Scientist: The target is an archaeal ArnR1-like winged helix-turn-helix domain-containing protein: MKRRPNVLIMMELLELVIREPRGPTRLAQAANLNYQRCDEFIRMLSERGLIARDVREGHETYAATPKGVSLFMRWAEIFEELHLS

The starting antibody Fv, numbered sequentially along each chain (H: heavy, L: light), is: VH: QVQLVQSGGEVKKPGASVKVSCKASGYAFTLFRFSWVRQAPGQGLEWMGWISAEDGKTNYEQKFQGRVTMTTDTSTGTAYMELRSLTSDDTAVYYCAREFNVRVPGFSPLDFLVWGQGTTVTVSS VL: DIQLTQSPDSLAVSLGERATINCKSSQSLFDSDDQKNLLAWYQQKPGQPPKLLIYWASTRESGVPDRFSGSGSGTDFTLTISSLQAEDVAVYYCQQYLDDPWTFGGGTKVDIK

Modelled complex:
Amino acid sequence: MKRRPNVLIMMELLELVIREPRGPTRLAQAANLNYQRCDEFIRMLSERGLIARDVREGHETYAATPKGVSLFMRWAEIFEELHLS
Amino acid sequence: QVQLVQSGGEVKKPGASVKVSCKASGYAFTLFRFSWVRQAPGQGLEWMGWISAEDGKTNYEQKFQGRVTMTTDTSTGTAYMELRSLTSDDTAVYYCAREFNVRVPGFSPLDFLVWGQGTTVTVSS
Amino acid sequence: DIQLTQSPDSLAVSLGERATINCKSSQSLFDSDDQKNLLAWYQQKPGQPPKLLIYWASTRESGVPDRFSGSGSGTDFTLTISSLQAEDVAVYYCQQYLDDPWTFGGGTKVDIK
């Protein structure tokens, strides 16, 4: 397996911004994604209301929304259950 | 369903130590902190402290400082609580509880709260 | 430390009647960042861990029956069981989570009259 499935990447990005708000560059670096692909995932997550853009003192960051946290935690429960069965 | 599975009950002599384990799911383990709460027979709930699975920081209730050590093992998804210099007053059921350790507007620290089943520690003279 | 005082210590209520449990805090539990009171209510049956019923003073945890409701703000809080059922016989605890250390009320034992 050379590439992570898209849903796994989306959940990894969501976890990263749950831990702390992150700018696009730091998010791409942490998730080991090129910037164009990371922007695509950011758009997908934003469109679904899972992350939100936050600008403070000229710095753009993305942070998880309540919906995003809920979705991630449901995913984590499912992921864990499948590994245990 | 996320479950916290604690180690089995123990009988100890005064002066001994006990170490209780609390096995949590491994996924997202580092987003939580683990509180330890005990309950002596016929009595209420007493908070002992917490440990963050993110960075290992602890906060112990004053009564237990110097006698308690809490740790985590991220590779196994397990939290531990060790209580030293036991006396008969330490006879209790010891619970671990997992709470969300991240500040997100709209969520409380008690979102995704899970309790372990409890571990009975009996200290007999 | 924030102290919680529950009343009464025990309560006997007929099936289908209302049970009311009070919790008083030594300090306000209002958190200005979330605009919520950081008080929780737990149910505990013998041999079981505590079960979360209510958080943010008035928000029911998922799966908790509608007959359980929480109210109050600041320092005074109430858990109400609007129509007591046999399965509701338990000890109930309030808990604050505004500051460390977590503190619990002394518990209220609810029995059927």

Colleague: All structures and binding outcomes here are computed predictions, not measurements.

Scientist: In the model, does H:F107L tighten or loosen the complex?

Colleague: It tightens the modelled complex and becomes the incumbent. In CDR-H3, leucine keeps the phenylalanine's contacts with target Pro66 and Val69, while H:Phe112 now also reaches Val69. The smaller hydrophobic side chain may let its neighbours settle closer.

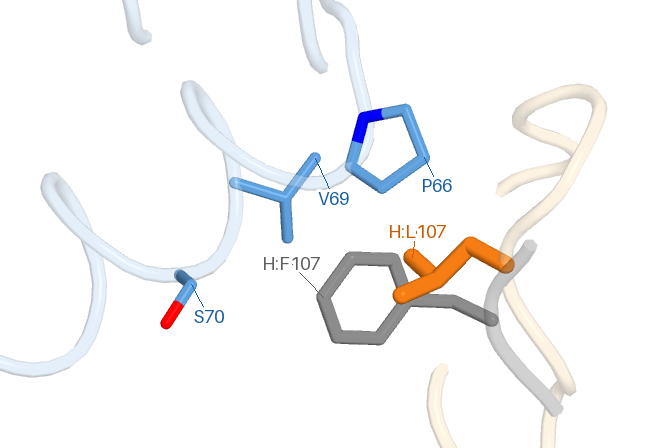
H:F107L, with the old side chain gray, the new one orange, and target Pro66, Val69 and Ser70 blue. Each close-up shows one of several predicted models, with close polar atoms joined by dashes; some don't hold up in repeat predictions, and the text doesn't count them.

Scientist: Imagine the incumbent with only H:T30V added. How would its affinity compare?

Colleague: Predicted affinity is lower. H:Thr30 in CDR-H1 hydrogen-bonds to target Arg19, whereas valine only grazes Arg19 and Glu15. Valine has a similar shape but no hydroxyl, so the lost bond is the likely cost.

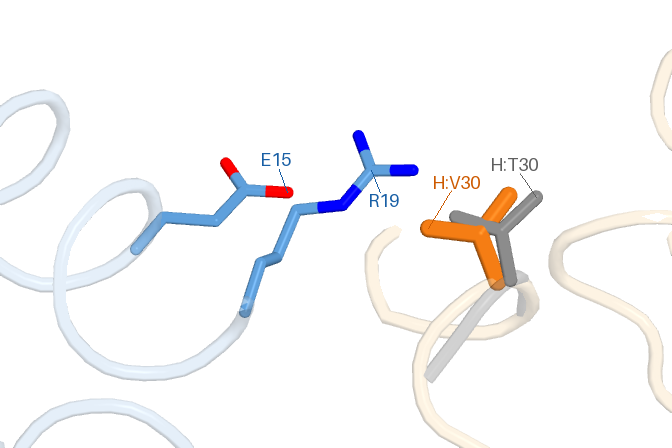
H:T30V beside target Glu15 and Arg19.

Scientist: Do H:G26S, H:P105L, H:G106S and H:L107T together leave affinity intact?

Colleague: No, predicted affinity drops sharply. In the incumbent, H:Gly26 brushes target Glu80, H:Pro105 and H:Gly106 brush Pro66, and H:Leu107 rests on Pro66 and Val69. The variant cannot be placed reliably. Altered loop shape or lost hydrophobic surface could be responsible, but no mutation is isolated.

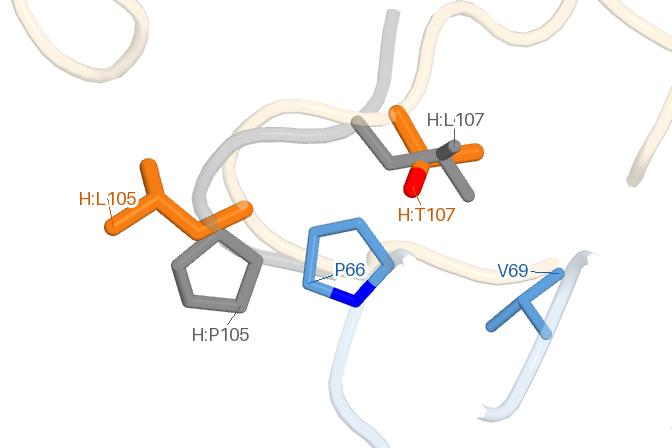
H:L107T and H:P105L with target Pro66 and Val69.

Scientist: Is binding gained or reduced with H:V104F?

Colleague: Reduced, in the prediction. H:Val104 in CDR-H3 nestles against target Thr65, Pro66 and Val69. Phenylalanine keeps Val69 and reaches Ile18 but gives up Thr65 and Pro66, and contacts around target Phe72 and Met73 shift. The ring seems too bulky for the valine's niche.

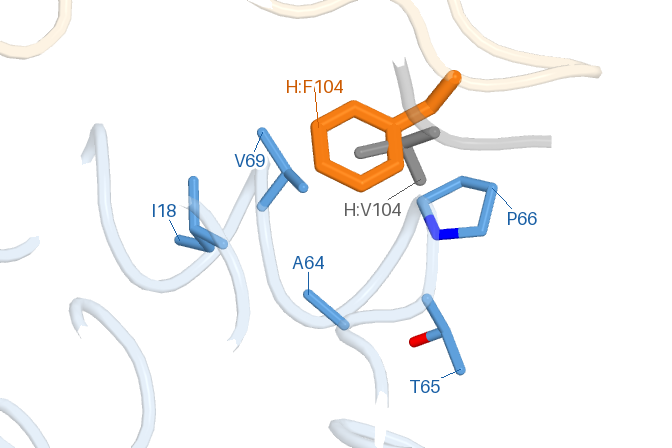
H:V104F among target Ile18, Thr65, Pro66 and Val69.

Scientist: Does combining H:G26V, H:Y27F, H:V102L and H:V104P tighten or loosen the complex?

Colleague: It loosens the modelled complex greatly, leaving no trustworthy pose. Beforehand, H:Tyr27 lies against target Phe72, Trp75, Ala76 and Phe79, H:Val104 fills its niche, and H:Gly26 and H:Val102 make only glancing contact. Proline might distort CDR-H3, but this step cannot separate the mutations.

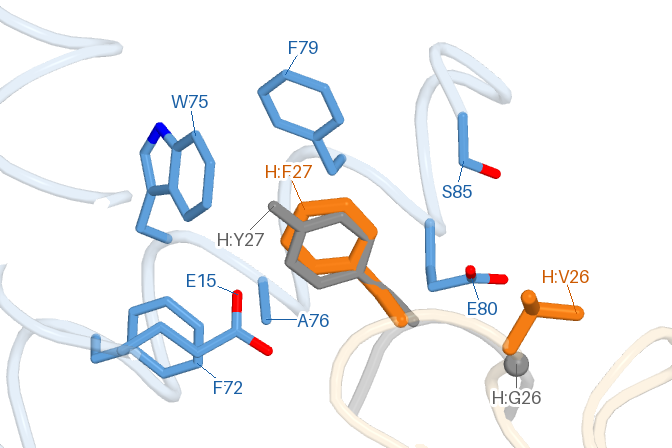
H:Y27F and H:G26V near target Phe72, Trp75, Ala76, Phe79 and Glu80.

Scientist: Suppose the only difference from the incumbent is H:F32K. What happens to affinity?

Colleague: It is predicted to be far lower. H:Phe32 in CDR-H1 presses on target Met73, and with lysine the model finds no dependable arrangement. Aromatic rings pair well with methionine, so putting a charge there is probably costly.

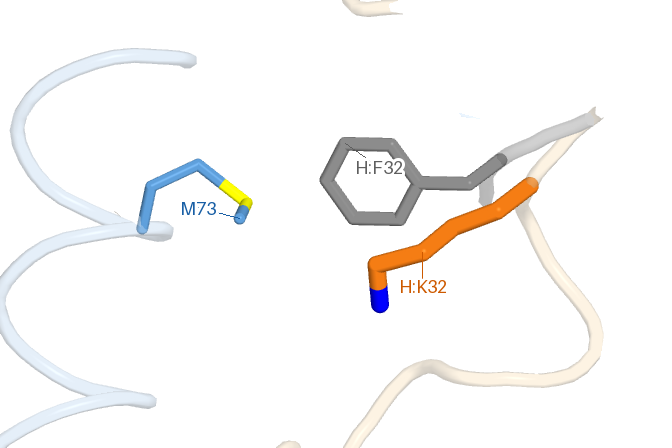
H:F32K, laid onto the earlier design's pose, beside target Met73.

Scientist: Does H:L31I leave affinity intact?

Colleague: No, computed affinity drops. H:Leu31 in CDR-H1 touches target Ile18, Arg19 and Phe72. Isoleucine loses Ile18, and H:Val104 slips off target Thr65. The side chains are the same size, so branching nearer the backbone probably fits less well.

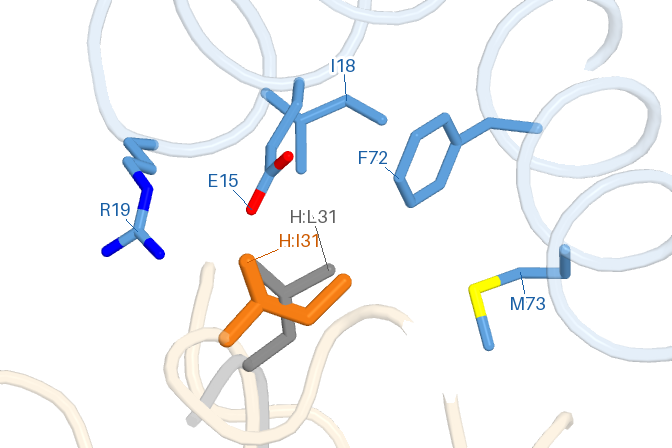
H:L31I with target Ile18, Arg19 and Phe72.

Scientist: Is binding gained or reduced with H:V102F?

Colleague: Predicted binding is gained, making this the incumbent. In CDR-H3, valine only skims target Ile18 and Arg19, whereas phenylalanine lies against Arg19. H:Phe100 picks up target Ile18 as H:Leu31 releases it, and H:Tyr27 loses target Trp75. An aromatic face suits arginine's flat, charged end, which may explain the gain.

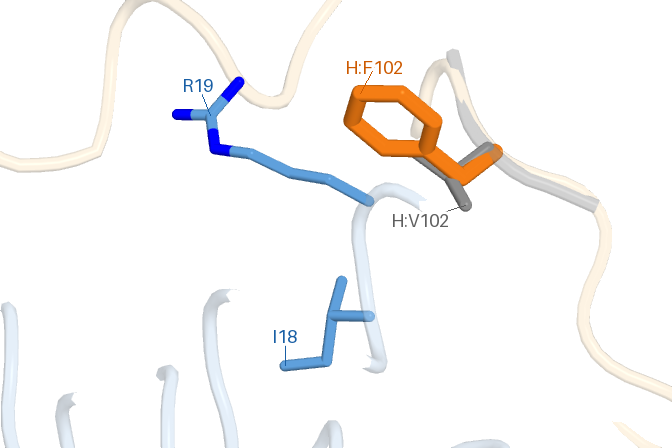
H:V102F beside target Ile18 and Arg19.

Scientist: Does H:Y27R tighten or loosen the complex?

Colleague: Neither; modelled binding is about the same, so the incumbent stays. This CDR-H1 tyrosine contacts target Ala76 and Phe79, with a backbone hydrogen bond to Glu80. Arginine instead forms a salt bridge with target Glu15, apparently an even trade.

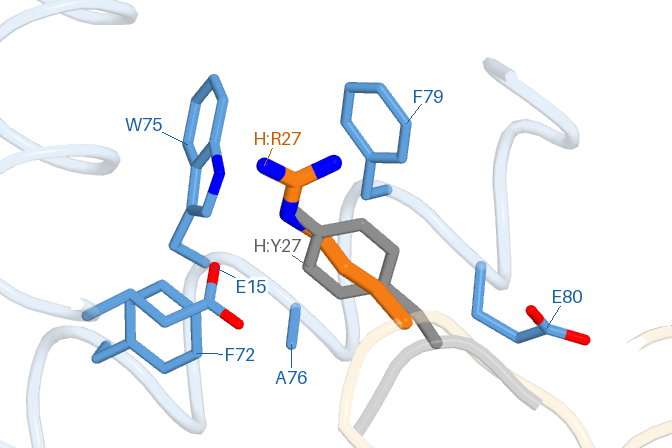
H:Y27R with target Glu15, Ala76, Phe79 and Glu80.

Scientist: Picture the incumbent with just H:F112I. How would its affinity compare?

Colleague: Expected affinity is lower. H:Phe112 in CDR-H3 spans target Val69 and Met73, while isoleucine holds only Met73. H:Ala28 also loses Met73, although H:Phe100 gains it and H:Tyr27 regains target Trp75. Reduced coverage of the helix may be the cost in this background.

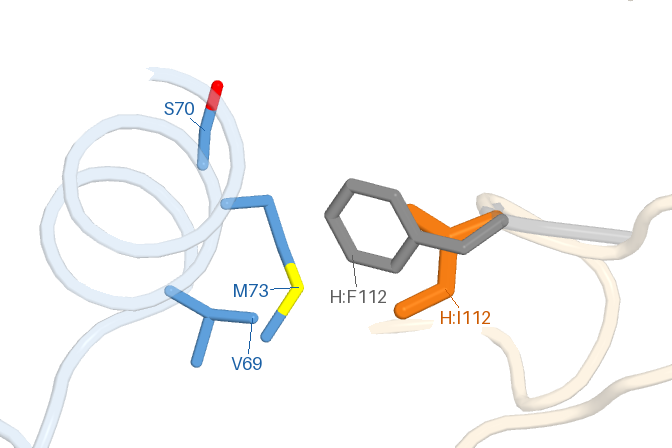
H:F112I against target Val69, Ser70 and Met73.

Scientist: Does H:A28T leave affinity as it is?

Colleague: No, predicted affinity increases, and the mutation joins the incumbent. Both alanine and threonine sit against target Met73 from CDR-H1, and neighbouring H:Tyr27 recovers target Trp75. The larger side chain may fill the space better or adjust the loop; no new hydrogen bond to the target appears.

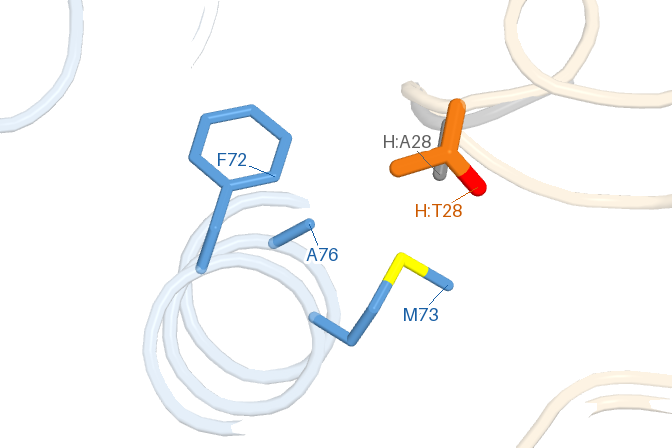
H:A28T near target Phe72, Met73 and Ala76.

Scientist: Is binding gained or reduced with H:P105V?

Colleague: Neither; predicted binding is roughly unchanged, and proline stays. Either residue only brushes target Pro66, suggesting that this CDR-H3 side chain contributes little directly.

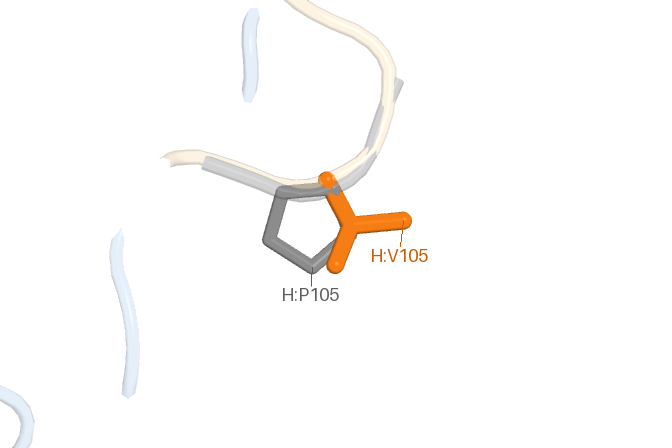
H:P105V, with no target residue close enough to be drawn.

Scientist: Do H:Y27R, H:E54D, H:F112L and L:D34E together tighten or loosen the complex?

Colleague: They tighten the modelled complex, and all four enter the incumbent. In CDR-H2, H:Asp54 forms a salt bridge with target Arg19, which the longer glutamate hardly touches. H:Arg27 keeps the tyrosine's contacts with target Ala76 and Phe79, but loses Trp75 and the bond to Glu80. H:Leu112 only grazes target Val69 and Met73, while H:Val104 gains Ala64. Neither L:Asp34 nor L:Glu34, in CDR-L1, makes lasting contact. The salt bridge plausibly offsets the lost packing, but this step cannot assign credit.

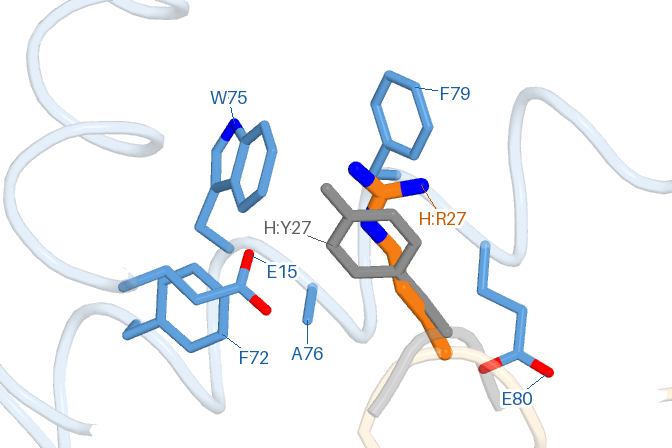
H:Y27R with target Trp75, Ala76, Phe79 and Glu80.

Scientist: Imagine changing only H:F102S in that incumbent. How would affinity compare?

Colleague: It is predicted to be much lower. Serine hydrogen-bonds to the backbone of target Ile18 but gives up the ring's packing against Arg19. H:Arg27 trades target Phe79 for a salt bridge with Glu15, and H:Leu112 gains target Met73. These new contacts apparently cannot replace the aromatic surface.

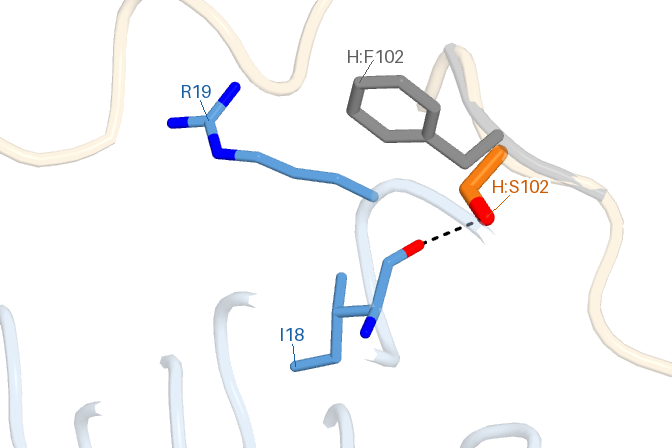
H:F102S beside target Ile18 and Arg19.

Scientist: Is binding gained or reduced with H:G26Y, H:F100L, H:F102D and H:L112I?

Colleague: Greatly reduced, by the prediction. H:Tyr26 gains packing against target Glu80, but H:Leu100 loses the ring's hold on Ile18 and Val69, and H:Asp102 merely skims Arg19 without a salt bridge. H:Ile112 is as marginal as the leucine. Losing the CDR-H3 rings is a plausible cause, though the mutations are not separated.

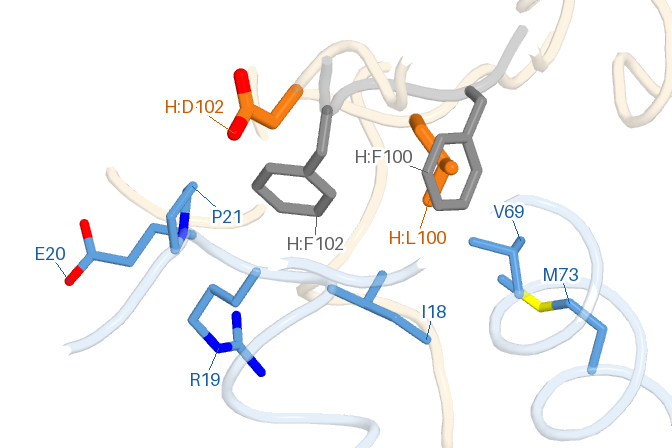
H:F102D and H:F100L with target Ile18, Arg19, Val69 and Met73.

Scientist: Which design is best overall?

Colleague: The one carrying H:Y27R, H:A28T, H:E54D, H:V102F, H:F107L, H:F112L and L:D34E. It is predicted to bind far better than the start, with a confidently modelled interface: VH: QVQLVQSGGEVKKPGASVKVSCKASGRTFTLFRFSWVRQAPGQGLEWMGWISADDGKTNYEQKFQGRVTMTTDTSTGTAYMELRSLTSDDTAVYYCAREFNFRVPGLSPLDLLVWGQGTTVTVSS VL: DIQLTQSPDSLAVSLGERATINCKSSQSLFDSDEQKNLLAWYQQKPGQPPKLLIYWASTRESGVPDRFSGSGSGTDFTLTISSLQAEDVAVYYCQQYLDDPWTFGGGTKVDIK

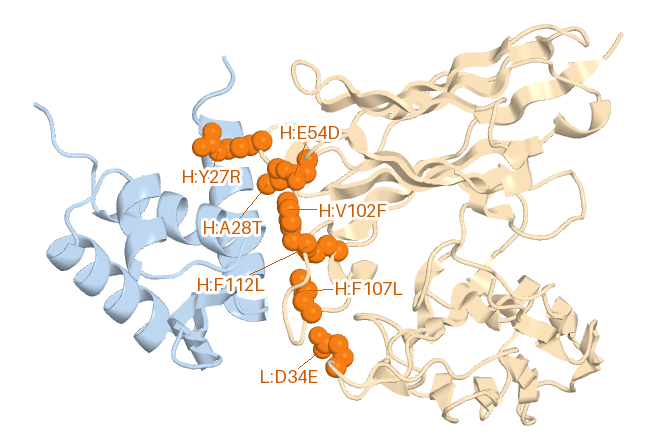
The whole final complex, with the target pale blue, the binder pale orange and side chains that differ from the start as orange spheres.

Scientist: What does this target want from a binder?

Colleague: The predictions favor hydrophobic cover over target Ile18, Pro66, Val69, Phe72 and Met73, supplied by the heavy chain. That means compact H:Val104 and H:Leu107 around Pro66 and Val69, aromatic H:Phe100 across Ile18 and Val69, and H:Phe32 with H:Thr28 on Met73.

They also favor surrounding target Arg19 with a ring at H:Phe102, a hydroxyl at H:Thr30, packing from H:Leu31 and probably a short acid at H:Asp54. There is some latitude at H:27, which accepts tyrosine or arginine, and H:105, which accepts proline or valine.

They disfavor lysine at H:32, a small polar residue at H:102, a bulky ring at H:104, valine at H:30 and isoleucine at H:31. Replacing H:Phe112 calls for caution, since isoleucine alone fares worse and leucine is carried forward only alongside other mutations.